The target is the sulfurtransferase complex subunit TusC from Pseudomonadota.

Target sequence: MHLAFLLRHPPYSKQHAREGLEAALAAAAFGQEISLYFMGDGVLQLLPEQKAAQLAAKDTSKMLQALDMYDIENVYVDRTSLQARGIPEDALAIKCTAIDSKQIRHQLATAQQVFCF

Starting minibinder: SEAEELRELFRLILGLGSASGPNKEVVPDMSDEEFEEYTEENRAQSRLFAAKLRALARIFERFRRRRR

A model of the two together, with the target as the first chain:
């Protein structure tokens, strides 16, 4: 099944931020096709390691580094959320595709299930 | 195969085919306000899914360790 995960919590929210990533990795381990959408404060999870340490967010940083091992290649980030926070697209810690909020809704509409965190 | 059995177990235990399936579908024409409401309404169900998935993973790890 294609499962889409919308990740809207900052890394300093600890359990809230971890829940989404943990669920996505676990679903991938059960053979599901995963796509991730970082939006709102969730885009802060994509900051580089030195900023992640300042946010006390090393756990989520490690899970992001594991995405490749789980064959999660469909990683998207909301362009408006980056712009509102002054984060350049080329400053992110992992490779992801910046897309518009309308594009996110179009893509989420094609998923068999959407999970919001 | 094992992969097919895992996917079926995933579907059955997590209730993806039940009458209480996922929340409302995303409609591409949603307004920003409607989308915000959708995400908030879907959050409780998503957290329940994550809890069920964590429980399933613990059970599966115990079976794998017993085989070794």
């Amino acid at each position: 099944m294609h499962l889409a995960f919308l990740l809207r919590h900052p890394p300093y929210s600890k359990q809230h931020a971890r829940e989404g990533l943990e669920a996505a990795l676990a679903a991938a381990a059960f053979g599901q096709e995963i796509s991730l959408y970082f939006m709102g404060d969730g885009v802060l999870q994509l900051l580089p390691e030195q900023k992640a340490a300042q946010l006390a967010a090393k756990d989520t940083s490690k899970m992001l580094q594991a995405l490749d091992m789980y064959d999660i290649e469909n990683v998207y980030v909301d362009r408006t959320s980056l712009q509102a926070r002054g984060i350049p697209e080329d400053a992110l810690a992992i490779k992801c595709t910046a897309i518009d909020s309308k594009q996110i809704r179009h893509q989420l509409a094609t998923a068999q299930q959407v999970f919001c965190f | 195969s094992e992969a097919e059995e895992l996917r079926e177990l995933f579907r059955l235990i997590l209730g993806l085919g039940s009458a209480s399936g996922p929340n409302k579908e995303v409609v591409p024409d949603m307004s920003d306000e409607e989308f915000e409401e959708y995400t908030e309404e879907n959050r409780a169900q998503s957290r329940l899914f994550a809890a069920k998935l964590r429980a399933l993973a613990r059970i599966f790890e115990r079976f794998r360790r017993r085989r070794r």

All structures and binding effects here are computed estimates that experiments would need to confirm.

## Variant 1: positions 30 and 56

The binder takes Met30→Lys in its loop and Leu56→Ile in helix 2. Met30 makes a backbone hydrogen bond to target Arg105, and Leu56 rests on target Phe30. The predicted effect on binding is neutral, so the starting design remains the template for further swaps. Lys30 only grazes Arg105, suggesting that the bond is dispensable, while the similarly hydrophobic Ile56 keeps the Phe30 contact.

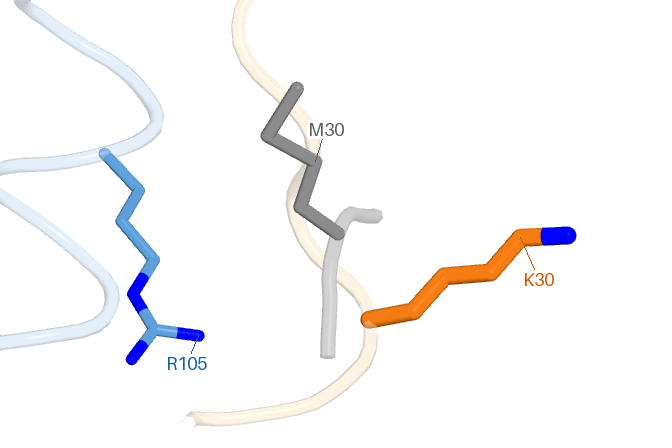
Met30→Lys beside target Arg105, with the old side chain gray, the new one orange and the target blue. Dashes in these pictures mark polar contacts in a single prediction; some don't hold up in repeat predictions, and the text doesn't count them.

## Variant 2: positions 16 and 49

Leu16→Tyr replaces a helix 1 residue touching target Met1 and Gln113, and Phe49→Trp a helix 2 residue against target Phe5 and Phe115. What the pair produces is unaltered predicted binding, and the template stays. Tyr16 finds no steady partner, while the larger Trp49 also reaches target Leu3. Loss and gain may cancel.

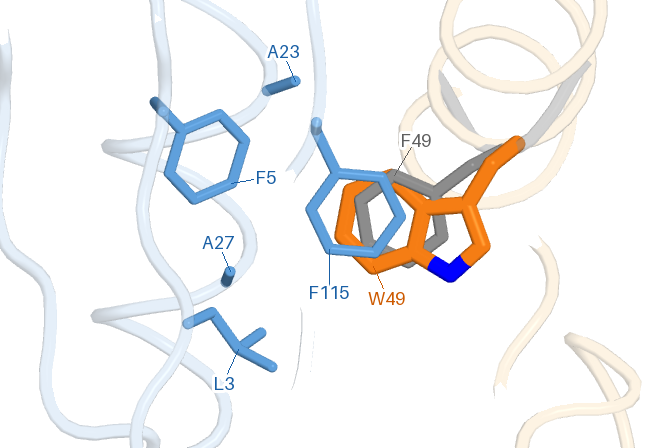
Phe49→Trp near target Leu3, Phe5 and Phe115.

## Variant 3: positions 36 and 43

Helix 2 takes Glu36→Tyr and Arg43→Lys. Glu36 forms a salt bridge with target Arg8, and Arg43 hydrogen-bonds to target His9 and His16. In the prediction, this binder performs like the template, which is kept. Tyr36 lies against Arg8, and Lys43 just brushes the target, so neither original polar interaction appears essential.

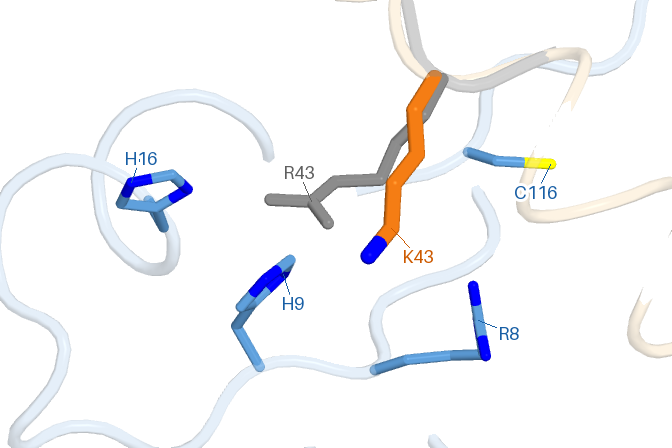
Arg43→Lys near target Arg8, His9, His16 and Cys116.

## Variant 4: positions 7 and 39

Arg7→Gln changes a helix 1 residue that skims target Phe30, Gly31 and Gln32. Thr39→Val changes a helix 2 residue that touches target Leu6, Arg8 and Cys116 and hydrogen-bonds to Arg8. Modeling suggests that the binder retains its affinity; neither swap is adopted. Gln7 bonds to the Gly31 backbone. Val39 lacks threonine's hydroxyl but has its shape, which probably preserves packing on Arg8 and Cys116.

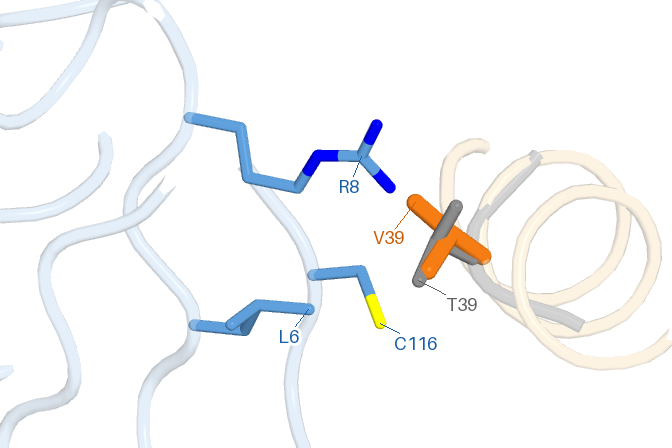
Thr39→Val near target Leu6, Arg8 and Cys116.

## Variant 5: positions 26 and 39

Val26→Trp alters a loop residue lying on target Arg105, Leu108 and Ala109, and Thr39→Gln revisits the partner of target Arg8. Once both are made, the predicted interaction is preserved, and the template stands. Trp26 makes no lasting contact, and Gln39 keeps threonine's packing without its hydrogen bond. Both positions seem forgiving.

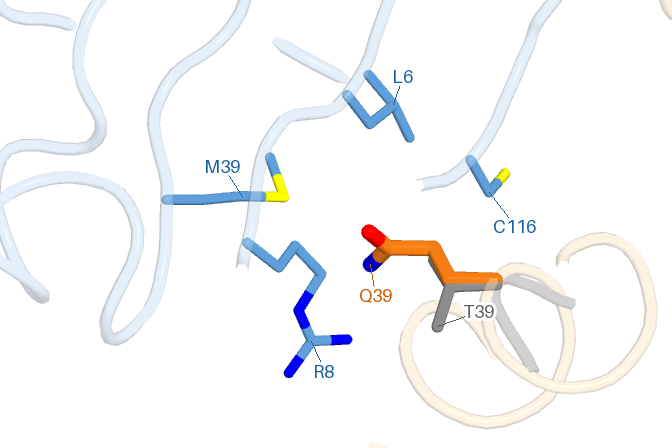
Thr39→Gln near target Leu6, Arg8, Met39 and Cys116.

## Variant 6: positions 30 and 43

Met30→Gln and Arg43→Thr replace the residues bonded to target Arg105 and to target His9 and His16, respectively. Swapping them in is expected to leave an equally good binder, and the template is unchanged. Gln30 hardly reaches Arg105, while Thr43 bonds to target Arg8 and touches target Cys116. Binder Val27 takes over from Val26 on target Leu108 and Ala109, so rearrangement may absorb the losses.

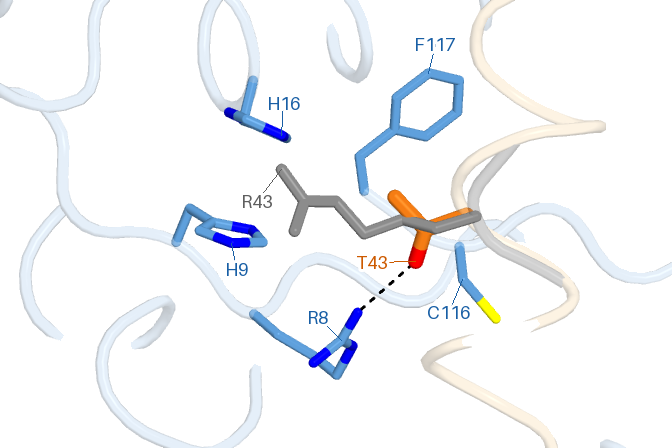
Arg43→Thr near target Arg8, His9, His16 and Cys116.

## Variant 7: positions 35 and 46

Helix 2 takes Phe35→Trp and Ser46→Phe. Phe35 nestles among target Leu6, Met39, Arg105 and Leu108. Ser46 lies against target Phe115, Cys116 and Phe117, hydrogen-bonding to the Cys116 backbone. The predicted effect is strongly unfavorable, and both are discarded. No reliable bound arrangement emerges, so new contacts cannot be read. Crowding is plausible, especially where a ring replaces a small serine against the target's strand.

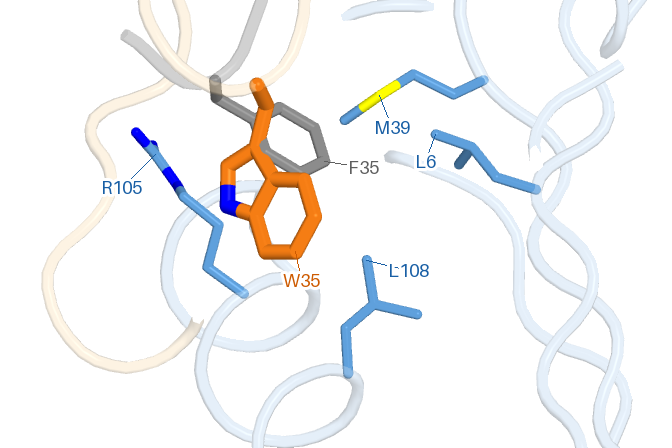
Phe35→Trp near target Leu6, Met39, Arg105 and Leu108, with the variant laid onto the earlier design's pose.

## Variant 8: positions 7 and 17

Helix 1 takes Arg7→Gln, at the residue skimming target Phe30, and Gly17→Ala, at one with no steady partner. Together they produce tighter predicted binding, and this variant becomes the template. Gln7 settles on Phe30, Ala17 lightly touches target Gln113 and Phe115, and binder Leu14 engages target Met1, Leu3 and Phe115 as binder Leu16 withdraws. Alanine favors a helix more than glycine and may reseat this one, though neither swap is tested alone.

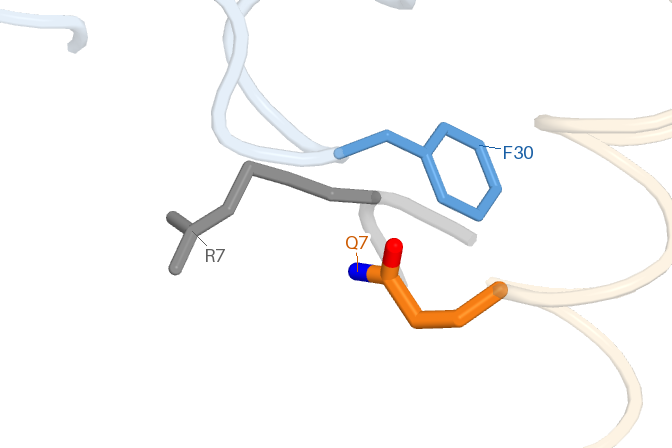
Arg7→Gln beside target Phe30, with the old binder laid onto the new pose.

## Variant 9: positions 6 and 35

Leu6→Met changes a helix 1 residue now just grazing target Phe30, and Phe35→Trp returns to the pocket of target Leu6, Met39, Arg105 and Leu108. This binder is predicted to underperform the template and is dropped. Met6 packs against Phe30 and Trp35 keeps phenylalanine's partners, but binder Gln7, Leu14 and Ser18 lose contacts. Either swap could be responsible. Since Trp35 permits a bound pose here, Phe46 is the likelier disruptor in variant 7.

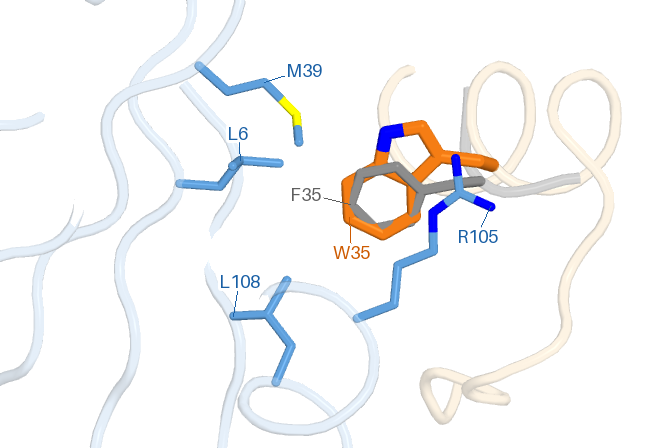
Phe35→Trp among target Leu6, Met39, Arg105 and Leu108.

## Variant 10: positions 47 and 53

Helix 2 takes Arg47→Glu and Leu53→Gly. Arg47 touches target Phe117 and forms a salt bridge with target Glu19; Leu53 covers target Ala23, Ala26, Ala27 and Phe30. Modeling suggests that the binder loses affinity, so the template holds. Both new residues make only faint contact. Glu47 puts a negative charge near another, while Gly53 uncovers a hydrophobic patch and may loosen the helix. Either could explain the loss.

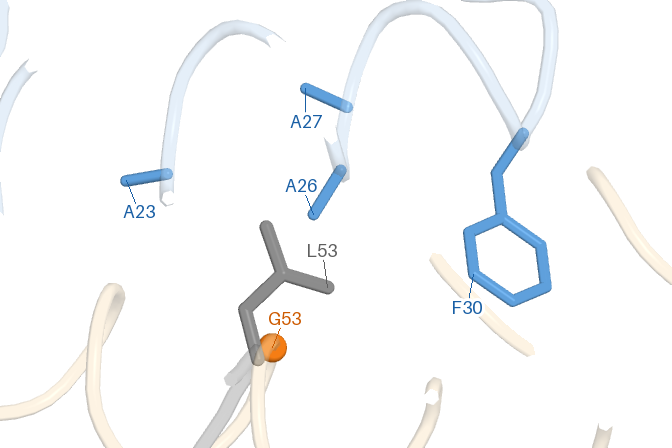
Leu53→Gly opposite target Ala23, Ala26, Ala27 and Phe30.

## Variant 11: positions 14 and 54

Leu14→Trp enlarges the helix 1 residue on target Met1, Leu3 and Phe115. Arg54→Tyr replaces a helix 2 residue salt-bridged to target Glu22. Once both are made, the predicted interaction is undermined, and neither is kept. Trp14 trades Leu3 for target Gln113, and Tyr54 has no stable partner. An oversized ring, the missing charge pair or both may be responsible.

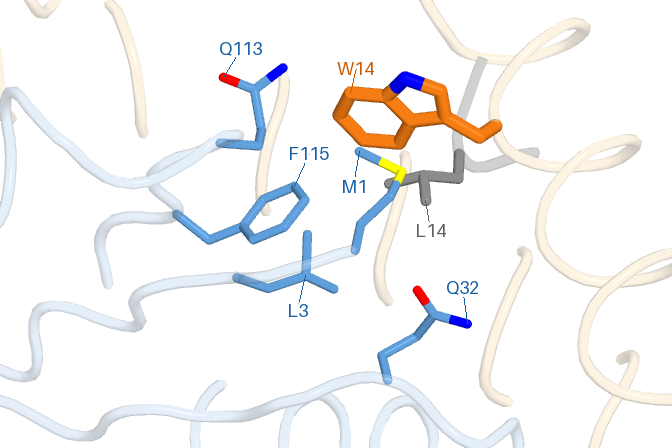
Leu14→Trp near target Met1, Leu3, Gln113 and Phe115.

## Variant 12: positions 49 and 56

Phe49→Trp again changes the residue against target Phe5 and Phe115, now with Leu56→Arg at the one on target Phe30. Swapping them in is expected to leave a weaker binder, so the template remains. Trp49 again reaches target Leu3, which binder Leu14 lets go, and Arg56 scarcely meets Phe30. Trp49 is tolerated in variant 2, casting suspicion on the charged Arg56, but on this template it could also compete with Leu14.

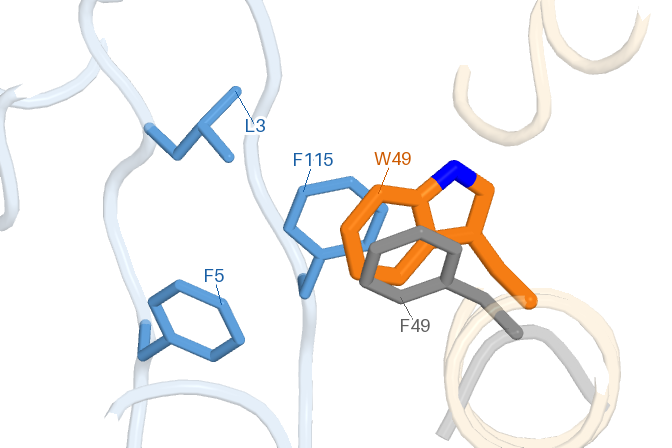
Phe49→Trp against target Leu3, Phe5 and Phe115.

## Variant 13: positions 14 and 30

Leu14→Phe alters the contact with target Met1, Leu3 and Phe115, and Met30→Glu the loop residue bonded to target Arg105. The predicted effect is unfavorable, and the pair is set aside. Phe14 leaves Met1 and Leu3, lying on Phe115 and target Gln113. Glu30 forms no salt bridge with Arg105. Other swaps at position 30 are tolerated, and both rings at position 14 lose Leu3, so a poor aromatic fit is the likelier cause.

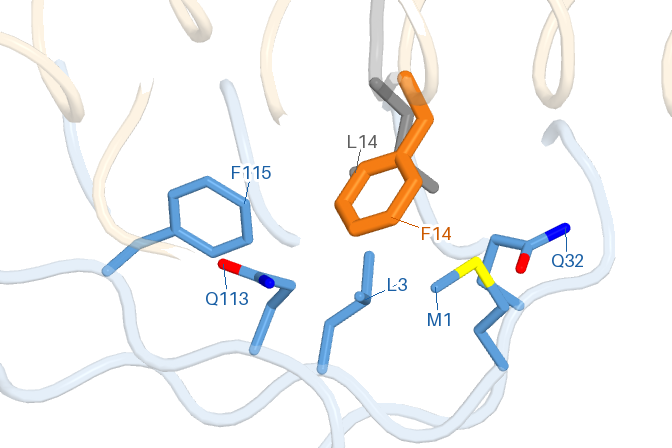
Leu14→Phe near target Met1, Leu3, Gln113 and Phe115.

## Variant 14: positions 18 and 21

Ser18→Gln lengthens a helix 1 residue hydrogen-bonded to target Gln113, and Gly21→Ser changes a loop residue with no steady contact. The result is tighter predicted binding, and this becomes the template. Gln18 lies against target Met1 and Gln113, while Ser21 supplies the hydrogen bond to Gln113. Binder Ala17 and Gln45 also settle on target Phe115. The pair probably adds packing without sacrificing the polar link.

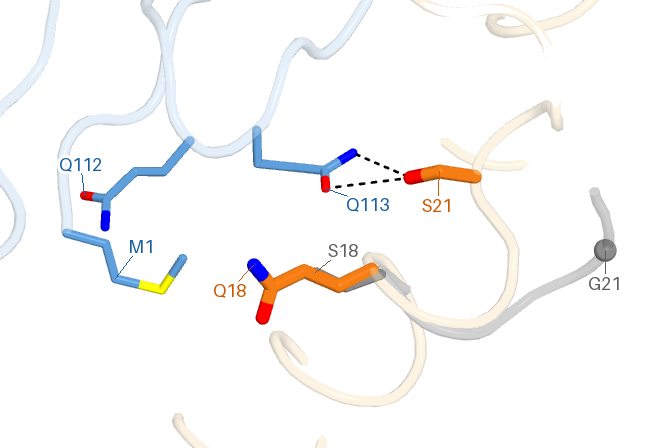
Ser18→Gln and Gly21→Ser near target Met1, Gln112 and Gln113.

## Variant 15: positions 24 and 27

The loop takes Lys24→His and Val27→Leu. Lys24 has no lasting partner, and Val27 only brushes target Arg105. This binder is predicted to outperform the template and replaces it. His24 packs against target Ala109, Gln113 and Val114 and hydrogen-bonds to the backbone of target Ala111. Leu27 covers target Leu108, which binder Val26 and Phe35 release, and binder Gln18 bonds to the backbone of target Gln112. Together the swaps appear to anchor the loop more firmly.

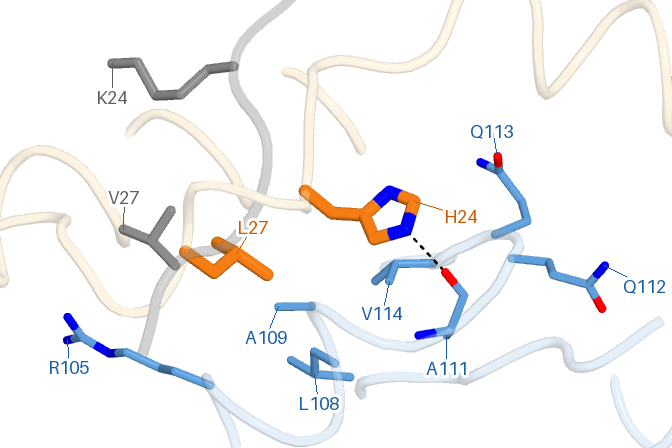
Lys24→His and Val27→Leu near target Leu108, Ala109, Ala111, Gln113 and Val114, with the old binder laid onto the new pose.

## Variant 16: positions 39 and 42

Helix 2 takes Thr39→Val and Asn42→Ser. Thr39 hydrogen-bonds to target Arg8, Asn42 to the backbone of target Val114, and both touch target Cys116. Modeling suggests that the binder retains its affinity, and the template stays. Both bonds disappear, and binder Arg43 comes close to the like-charged Arg8, but packing on Cys116 survives. Shape may matter more here than these bonds.

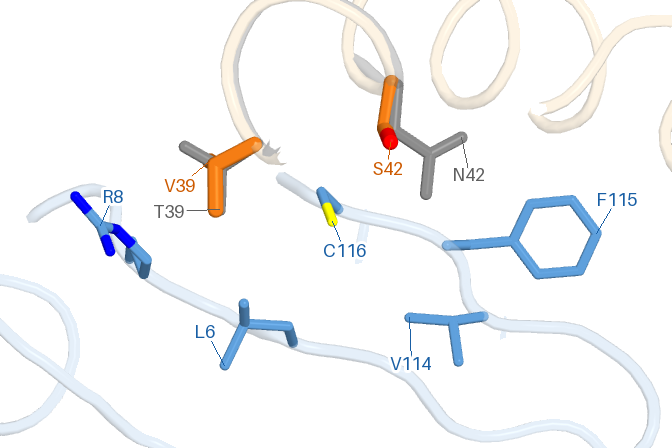
Thr39→Val and Asn42→Ser near target Arg8, Val114 and Cys116.

## What TusC wants from a binder

The best design is variant 15, predicted to bind far better than the start. It carries Arg7→Gln, Gly17→Ala, Ser18→Gln, Gly21→Ser, Lys24→His and Val27→Leu.

Final sequence: SEAEELQELFRLILGLAQASSPNHEVLPDMSDEEFEEYTEENRAQSRLFAAKLRALARIFERFRRRRR

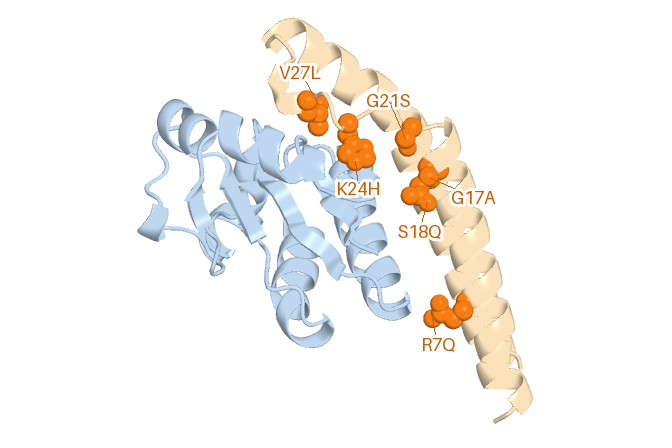
The final complex, with the target pale blue, the binder pale orange and side chains that differ from the start as orange spheres.

The predictions favor a helix 2 that fits closely against the target's Val114–Phe117 strand and nearby hydrophobic surface. That means a small Ser46, aromatic Phe35 and Phe49, and aliphatic residues at 53 and 56. Positive Arg47 suits target Glu19, and Arg54 may help near target Glu22.

In helix 1, they favor Leu14 on target Met1, Leu3 and Phe115, with Ala17 alongside and Phe10 on target Phe30. The gains come with modest side chains around target Leu108–Phe115: polar Gln18, Ser21 and His24 to supply hydrogen bonds, and hydrophobic Leu27 for packing. Binder positions 26, 30, 36, 39, 42 and 43 appear more tolerant.

The predictions argue against rings at binder positions 14 and 46, tryptophan at 35, a negative charge at 47, glycine at 53 and arginine at 56. Because every swap comes in a pair, these individual preferences remain inferences.